# Mutating a nanobody against a RelE/StbE family toxin

The target was an addiction module toxin of the RelE/StbE family from Dielma fastidiosa. The site was a mostly helical surface, where acidic side chains lay alongside hydrophobic ones.

Target sequence: MNYNLHYSPESFRDLEEIWSYIALELCNNEAADKMLDAIMNEIDKLIDFPNMGAALANIINIETNYRYIISDNYMIFYRIEQTDIYIDRILYTRRDYVHILFK

The binder was a 116-residue nanobody with this starting sequence: QVQLQESGGGLVQPGGSLRLSCAASGDVSGIFSIGWYRQSPGKQRELVATIYRLGNTYHVYSVKGRFTISRENAKNAWYLQMNSLKPEDTGVYYCHALLLLMQESWGQGTQVTVSS

A model of the two together, with the target as the first chain:
């Protein structure tokens, strides 16, 4: 069964912020490109392995259908709805993602 | 912006091969990734393979080992080599570019028909 991937507008802005931080603040375009390659490659694997991430409900006290995968220092939060995979946010692991996801 | 043109589609028998080409023009320096997507009749457009800016690739399971995405930097061209074609590979194949700043561009599509 083939799944379809959908990036939210927020997740695209998250990717842009990640690239800009590494490329411009840390002055390292090559590292910025490598980080985006890695994140997007991990996300694409969800098409074949939609349940490879962990259930967010296992680590927080909120009933939710969010799942997540980790690429380096970033958590990728997604949901599965039938054959559709929605990438909701891509956030640095030490951010308050509970507030961001459930506000 | 970036314009994409696909070519190389056609009618082929099961087990045959085709090579699709995607030529990019315009401001190609911003291309972060190129993907091939396909759309079968009555279905949604689905990813087939992606090649990222630094050359890493991903092929979906249904085509892994049969299809290979590649690029030719000198020509701003990307390719999908399709071997061991099956009737279920039939569809319209689209080239897709994702640019930095999260802009995207699509080609018009090229028909691939695998039939005896």
């Amino acid at each position: 069964m083939n799944y379809n991937l959908h990036y939210s507008p927020e997740s695209f802005r998250d990717l842009e912020e990640i690239w800009s931080y590494i490329a411009l603040e840390l002055c390292n375009n090559e590292a910025a490109d490598k980080m985006l390659d890695a994140i997007m490659n991990e996300i694409d694997k969800l098409i074949d392995f939609p349940n490879m991430g962990a259930a967010l409900a296992n680590i927080i006290n909120i009933e939710t259908n969010y799942r997540y995968i980790i690429s380096d220092n970033y958590m990728i939060f997604y949901r599965i709805e039938q054959t559709d995979i929605y990438i909701d946010r891509i956030l640095y692991t030490r951010r308050d993602y509970v507030h961001i996801l459930f506000k | 912006q970036v314009q994409l043109q696909e070519s190389g589609g056609g009618l082929v028998q099961p087990g045959g091969s085709l090579r699709l080409s995607c030529a990019a023009s315009g401001d190609v320096s911003g291309i972060f990734s190129i993907g091939w997507y396909r759309q079968s009749p009555g279905k949604q457009r689905e990813l087939v393979a992606t090649i990222y800016r630094l050359g890493n690739t991903y092929h979906v399971y249904s085509v892994k080992g049969r299809f290979t995405i590649s690029r030719e930097n000198a020509k701003n061209a990307w390719y999908l080599q399709m071997n061991s074609l099956k009737p279920e590979d039939t569809g319209v194949y689209y080239c897709h570019a994702l640019l930095l700043l999260m802009q995207e561009s699509w080609g018009q599509g090229t028909q691939v028909t695998v039939s005896s």

Residues are numbered sequentially along each chain, without an antibody numbering scheme. The nanobody's CDR2 lay along the target from D33 to D48, CDR1 met target L36 and D37, and CDR3 reached target F12, L15, E16, W19 and M40. Framework residues touched target N2, N4, I47 and D48.

In each round, a script made one mutation in the best design so far, called the parent. All structures and outcomes came from computational predictions, and none was measured.

1. L101E replaced a CDR3 leucine that rested against target E16. Carrying it, the binder was predicted to attach more firmly, and the variant became the parent. The new glutamate only grazed E16. The contacts did not explain the gain, especially since the mutation put one acidic side chain near another.

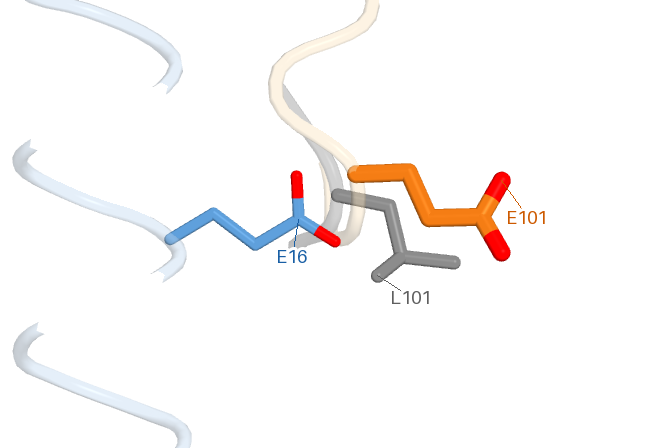
L101E beside target E16, with the old side chain in gray, the new one in orange and the target residue in blue. Throughout, dashed lines are the polar contacts of just the one model drawn; the text counts only contacts that most of the models share.

2. F32Y added a hydroxyl to a CDR1 ring that, in the new parent, lay against target L36 and M40. Per the model, recognition was probably about the same, so the parent stayed. The tyrosine kept those contacts, packed against target D33 and D37, and hydrogen-bonded to their backbone. The cost of taking a hydroxyl out of water may have offset what the new contacts offered.

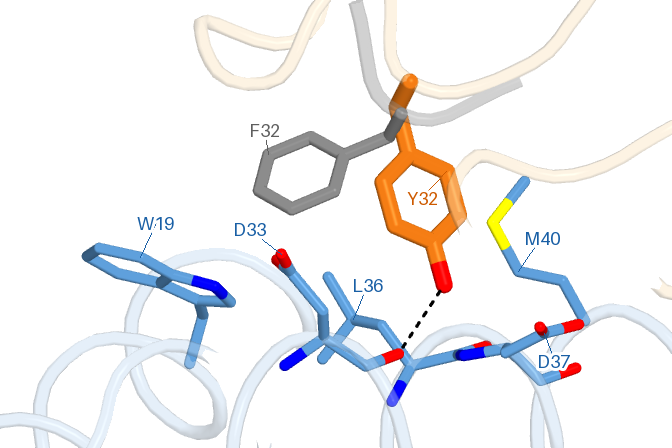
F32Y with target W19, D33, L36, D37 and M40.

3. L54G removed a CDR2 side chain that nestled against target D33, K34 and D37, at a position that also made a backbone hydrogen bond to D37. Predicted binding trailed the parent's by a wide margin, and the mutation was dropped. The model could not place the variant reliably. Glycine presumably gave up the packing and made the loop more flexible.

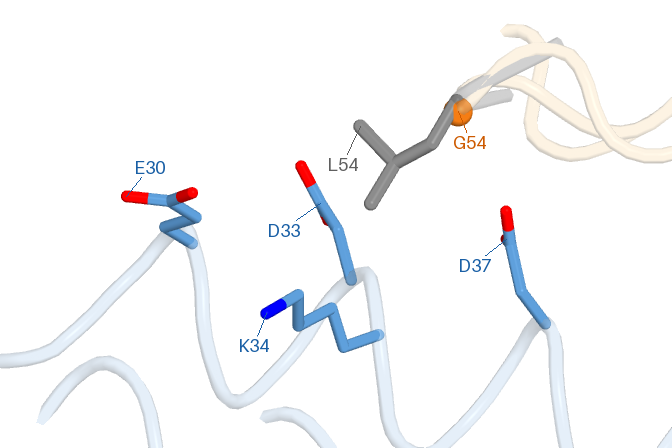
L54G laid onto the parent's pose, with target E30, D33, K34 and D37.

4. Y52S shortened a CDR2 tyrosine that lay across target D37, M40 and N41 and hydrogen-bonded to D44. The bottom line was much poorer predicted binding, and the parent was kept. No dependable pose emerged. Serine has a hydroxyl too, but it was probably too short to reach D44 or cover the surface beneath the ring.

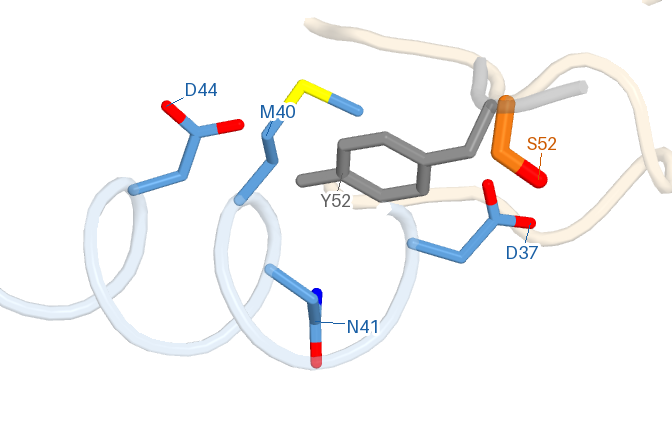
Y52S laid onto the parent's pose, with target D37, M40, N41 and D44.

5. F32I put a branched aliphatic side chain in place of the ring touching target L36 and M40. With it, the binder was expected to attach about as firmly as before, so the parent remained. Isoleucine packed against M40 alone, which suggested that this position did not need an aromatic ring.

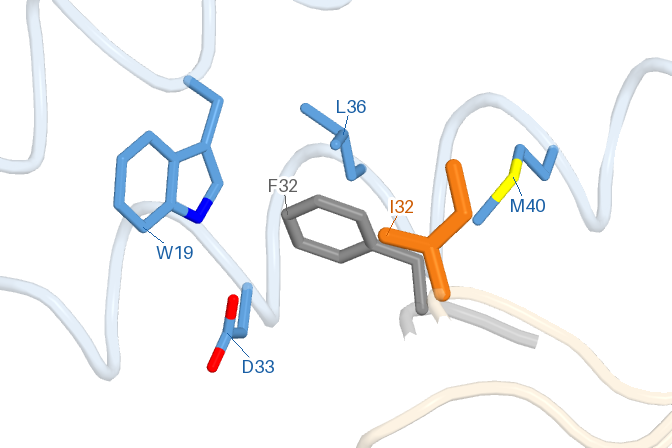
F32I with target W19, D33, L36 and M40.

6. S33D introduced a charge at a CDR1 serine that just brushed target M40. The model indicated that this probably impaired recognition severely, and serine was retained. Aspartate also only brushed M40, so the contacts left the loss unexplained. One possibility was that a carboxylate was costly beside a hydrophobic residue on an already acidic helix.

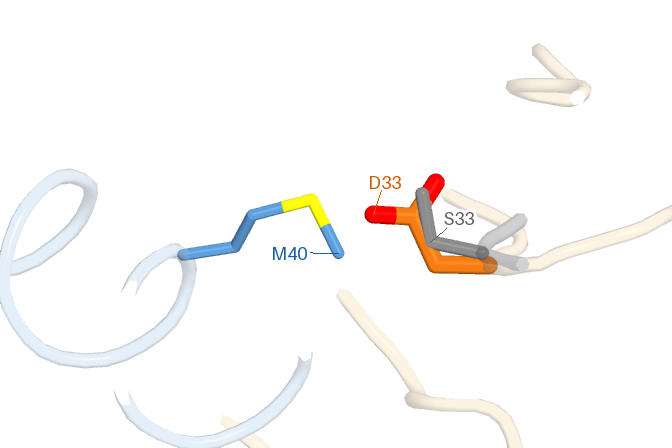
S33D beside target M40.

7. R53Y replaced the CDR2 arginine that leaned on target D33 and formed a salt bridge with it. Computed binding fell far behind that of the parent, which was kept. The variant's position on the target was uncertain. A neutral tyrosine cannot form a salt bridge, so losing the positive charge beside this acidic stretch was a likely cause.

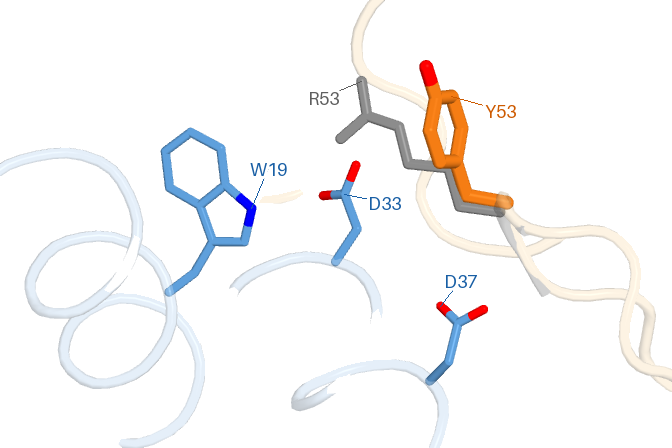
R53Y superimposed on the parent's pose, with target W19, D33 and D37.

8. Y52A removed both the ring that covered target D37, M40 and N41 and the hydroxyl bonded to D44. The prediction came down to far weaker binding, and the mutation was discarded. The model found no convincing arrangement for the pair. Like serine, alanine probably left too little side chain to span this part of the helix.

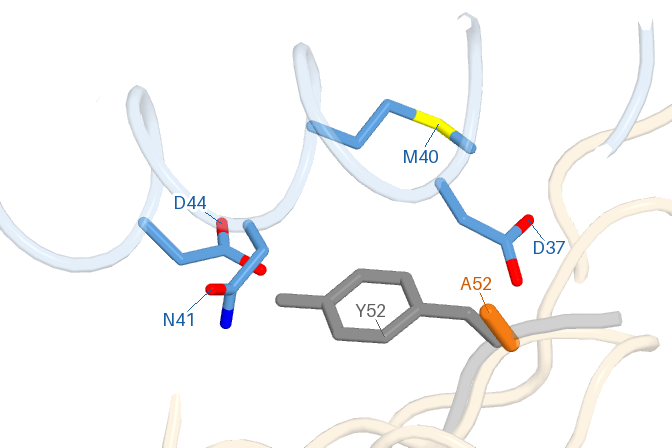
Y52A superimposed on the parent's pose, with target D37, M40, N41 and D44.

9. L54F enlarged the leucine lying against target D33, K34 and D37. Carrying phenylalanine, the binder was predicted to hold on much less firmly, so leucine stayed. There was no trustworthy pose to inspect. Since phenylalanine is also hydrophobic, the trouble may have been fitting a broad, rigid ring into the space that leucine occupied.

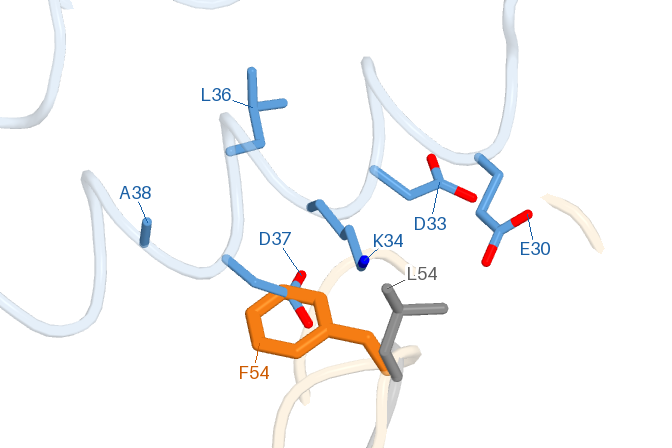
L54F laid onto the parent's pose, with nearby target residues including D33, K34, L36 and D37.

10. N56Y placed a large aromatic side chain at a CDR2 asparagine that made only glancing contact with target N41. Per the model, recognition probably suffered greatly, and the parent stood. The variant could not be positioned with confidence. The slight original contact did not account for this, though tyrosine might have crowded the interface or altered the CDR2 turn.

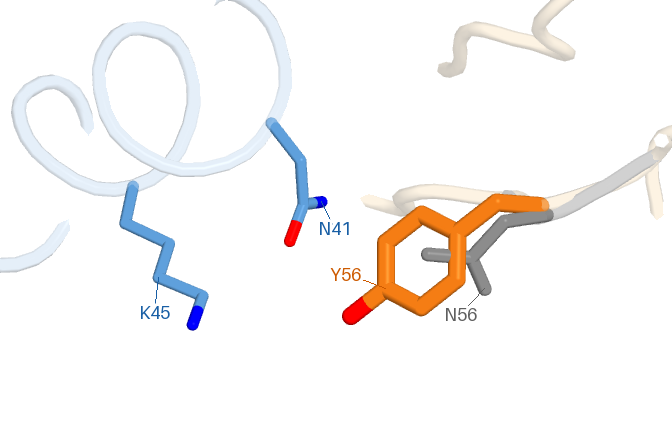
N56Y laid onto the parent's pose, with target N41 and K45.

11. L54A trimmed the leucine against target D33, K34 and D37 to a methyl group. Modelled binding lagged far behind the parent's, and the mutation was set aside. Again the pose was unreliable. Alanine lacks glycine's unusual flexibility, so a loose backbone could hardly explain every loss here. Together, the glycine, phenylalanine and alanine variants pointed to a need for leucine's size and shape.

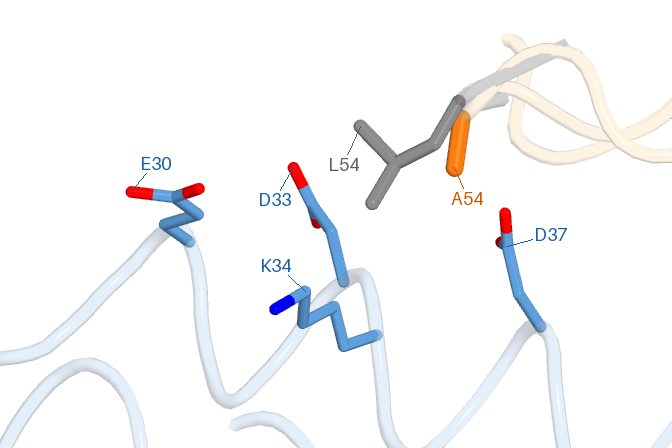
L54A overlaid on the parent's pose, with target E30, D33, K34 and D37.

12. Y58F took the hydroxyl off a CDR2 tyrosine that rested on target D44 and K45 and hydrogen-bonded to D48. The upshot was much poorer predicted binding, and tyrosine was kept. The model did not settle on a credible complex. Because the ring remained, the missing hydrogen bond to D48 was the simplest explanation.

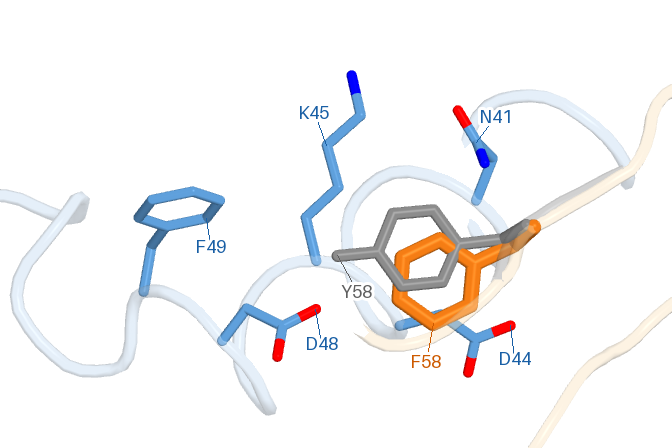
Y58F overlaid on the parent's pose, with target N41, D44, K45, D48 and F49.

13. L98F added bulk to a CDR3 leucine in contact with target F12 and M40. With this mutation, the binder was expected to attach far less firmly, and the parent was unchanged. No reliable placement was found. Those hydrophobic neighbors would suit phenylalanine chemically, so a shortage of room seemed the more likely problem.

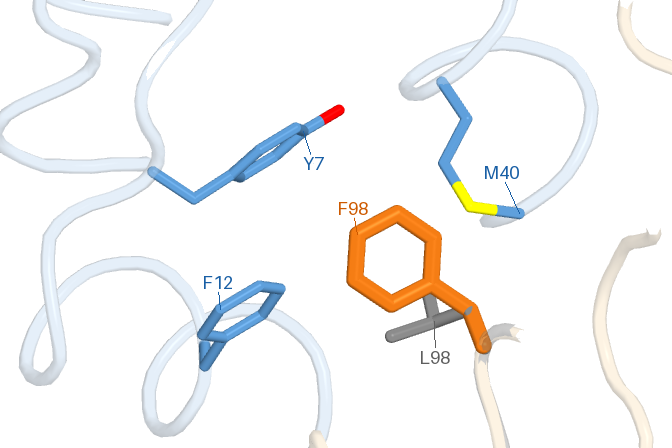
L98F laid onto the parent's pose, with target Y7, F12 and M40.

14. F32L exchanged the CDR1 ring on target L36 and M40 for leucine. According to the model, this probably enhanced recognition, and F32L/L101E became the parent. Leucine touched the same residues as phenylalanine had. Its shape may have fitted them more comfortably than either aromatic ring, while preserving the L36 packing that isoleucine had lost.

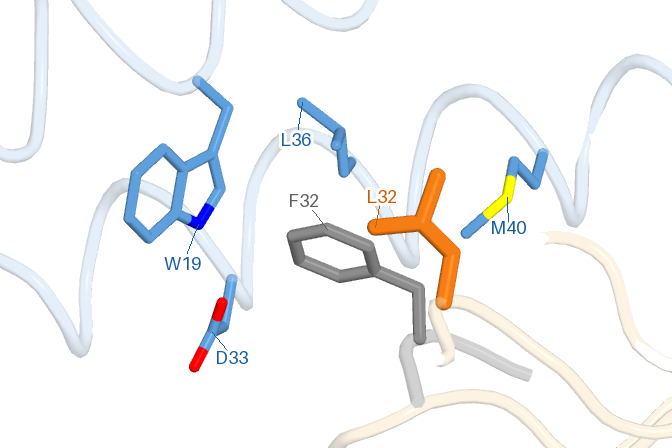
F32L with target W19, D33, L36 and M40.

15. Y52H substituted a smaller, polar ring for the tyrosine that spanned target D37, M40 and N41 and bonded to D44. Predicted binding fell well short of the new parent's, and tyrosine stayed. The loss was large and the pose too uncertain to interpret. Histidine can donate a hydrogen bond, but it probably lacked the reach to do so while packing as tyrosine did.

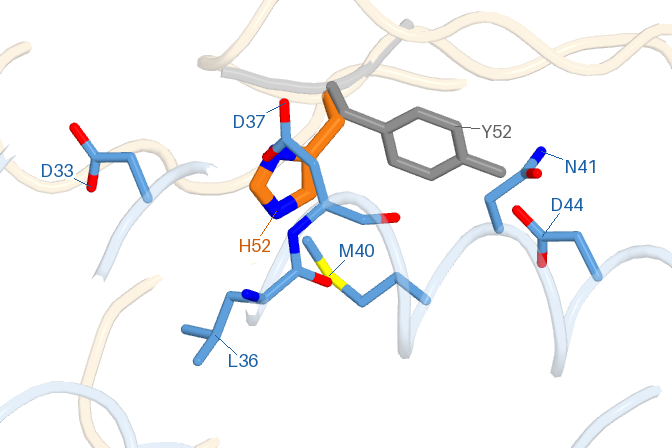
Y52H laid onto the parent's pose, with nearby target residues including D37, M40, N41 and D44.

16. Y52F kept the ring that sat on target D37, M40 and N41, removing only the hydroxyl bonded to D44. The computed result was far poorer binding, and the mutation was not carried forward. The binder adopted a different pose, with its F52 against target F12, L15 and M40. This suggested that the bond to D44 helped set the original orientation, and that without it the ring preferred more hydrophobic surroundings.

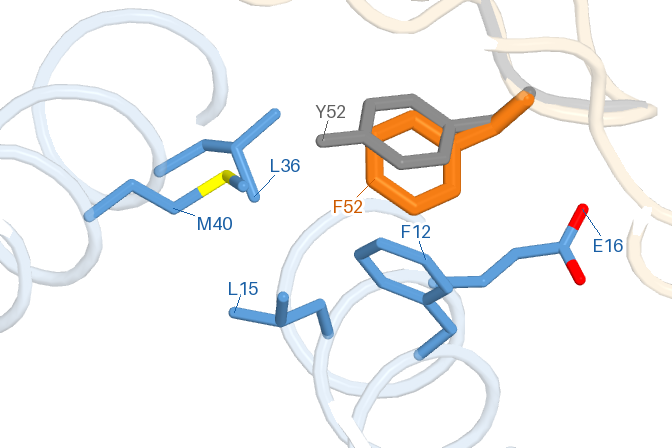
Y52F with the parent laid onto the variant's pose, showing target F12, L15, E16, L36 and M40.

17. E101P changed the CDR3 glutamate from round 1, which only skimmed target E16. Carrying proline, the binder was predicted to attach more firmly, and this variant became the parent, with L32 retained. Proline also made little contact with E16, and binder M102 lost its packing against target P9, so the contacts did not explain the gain. Glutamate and proline may each have suited a peripheral loop position better than leucine, with proline also stiffening the loop and removing a negative charge near E16.

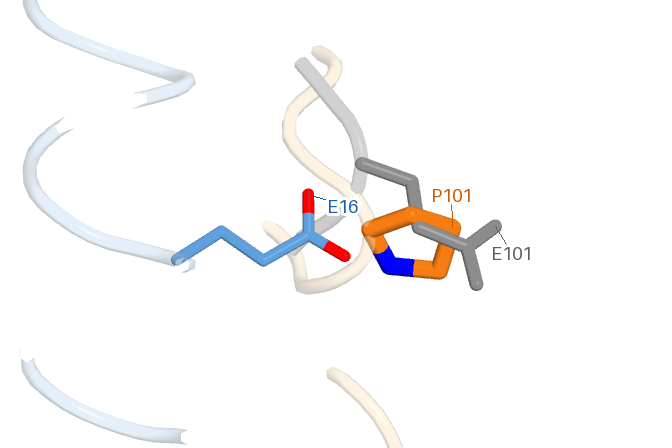
E101P beside target E16.

18. Y52F was tried in the proline-bearing parent, where the tyrosine still covered target D37, M40 and N41 and hydrogen-bonded to D44. Per the model, it probably weakened recognition sharply, and the parent was kept. This time no pose was dependable. A large loss in both backgrounds strengthened the inference that the hydroxyl mattered.

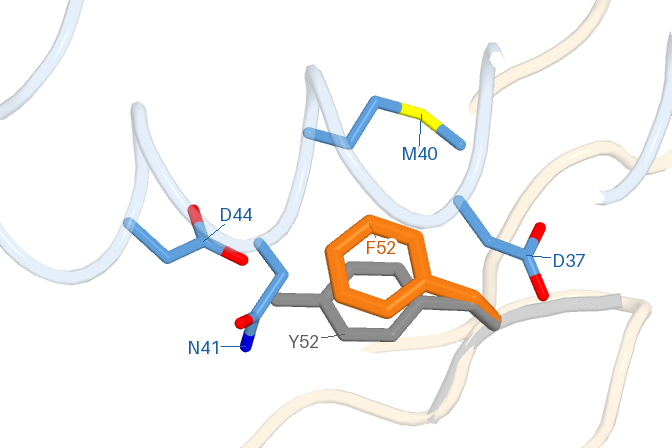
Y52F laid onto the parent's pose, with target D37, M40, N41 and D44.

19. T50I replaced a CDR2 threonine that hydrogen-bonded to target D44. Predicted binding resembled that of the parent, which stayed in place. Isoleucine hardly touched D44, and binder R53 lost its backbone hydrogen bond to target D37. These bonds appeared dispensable, perhaps because binder Y52 and L54 still supplied hydrogen bonds to the same aspartates.

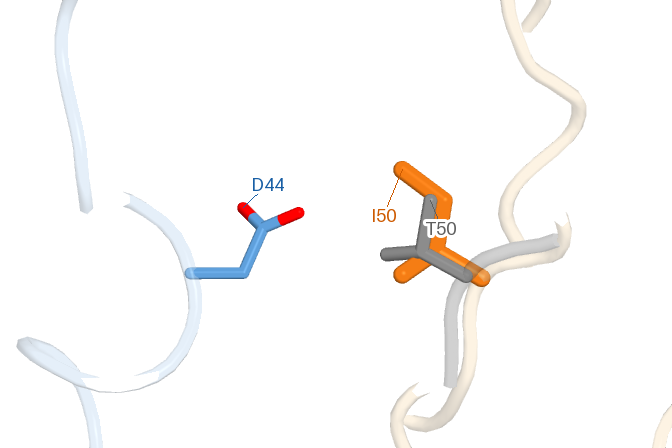
T50I beside target D44.

The best design overall was the parent from round 17, which differed from the start by F32L/L101P. Its predicted binding was far better than the starting nanobody's, and its interface was modelled with confidence.

Final sequence: QVQLQESGGGLVQPGGSLRLSCAASGDVSGILSIGWYRQSPGKQRELVATIYRLGNTYHVYSVKGRFTISRENAKNAWYLQMNSLKPEDTGVYYCHALLLPMQESWGQGTQVTVSS

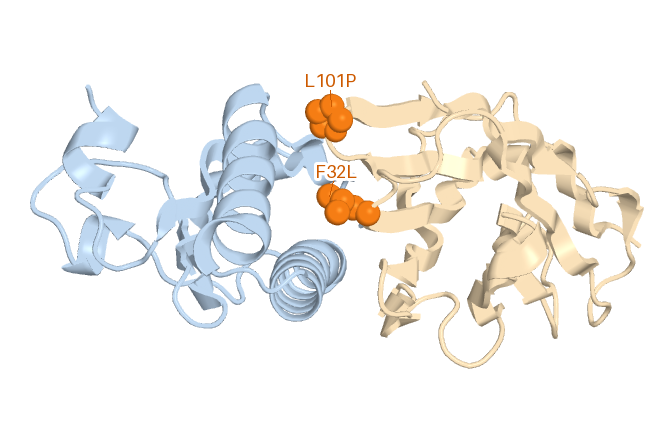
The whole final complex, with the target in pale blue, the binder in pale orange and the F32L/L101P side chains as orange spheres.

Above all, the predictions favored a CDR2 matched to the target's acidic helical surface. That meant tyrosine at binder position 52 to cover target M40 and reach D44, arginine at 53 to pair with D33, leucine at 54 to fit against D33, K34 and D37, and tyrosine at 58 to reach D48. Hydrogen bonds were not equally valuable: both tyrosine hydroxyls appeared important, whereas binder T50 could give way to isoleucine.

On the hydrophobic part of the site, the predictions favored leucine at binder position 32, against target L36 and M40, and leucine over phenylalanine at 98, against target F12. Proline did best of the residues tried at 101, despite making little contact. Binder L100, M102 and E104 in CDR3 and Q44, E46, L47 and Y61 in the framework completed the interface, but their preferences went untested.

The changes to avoid, by these predictions, were removing the hydroxyl from binder Y52 or Y58, trading the charge of R53 for an aromatic ring, shrinking L54, placing aspartate at 33, and putting bulky rings at 54, 56 or 98.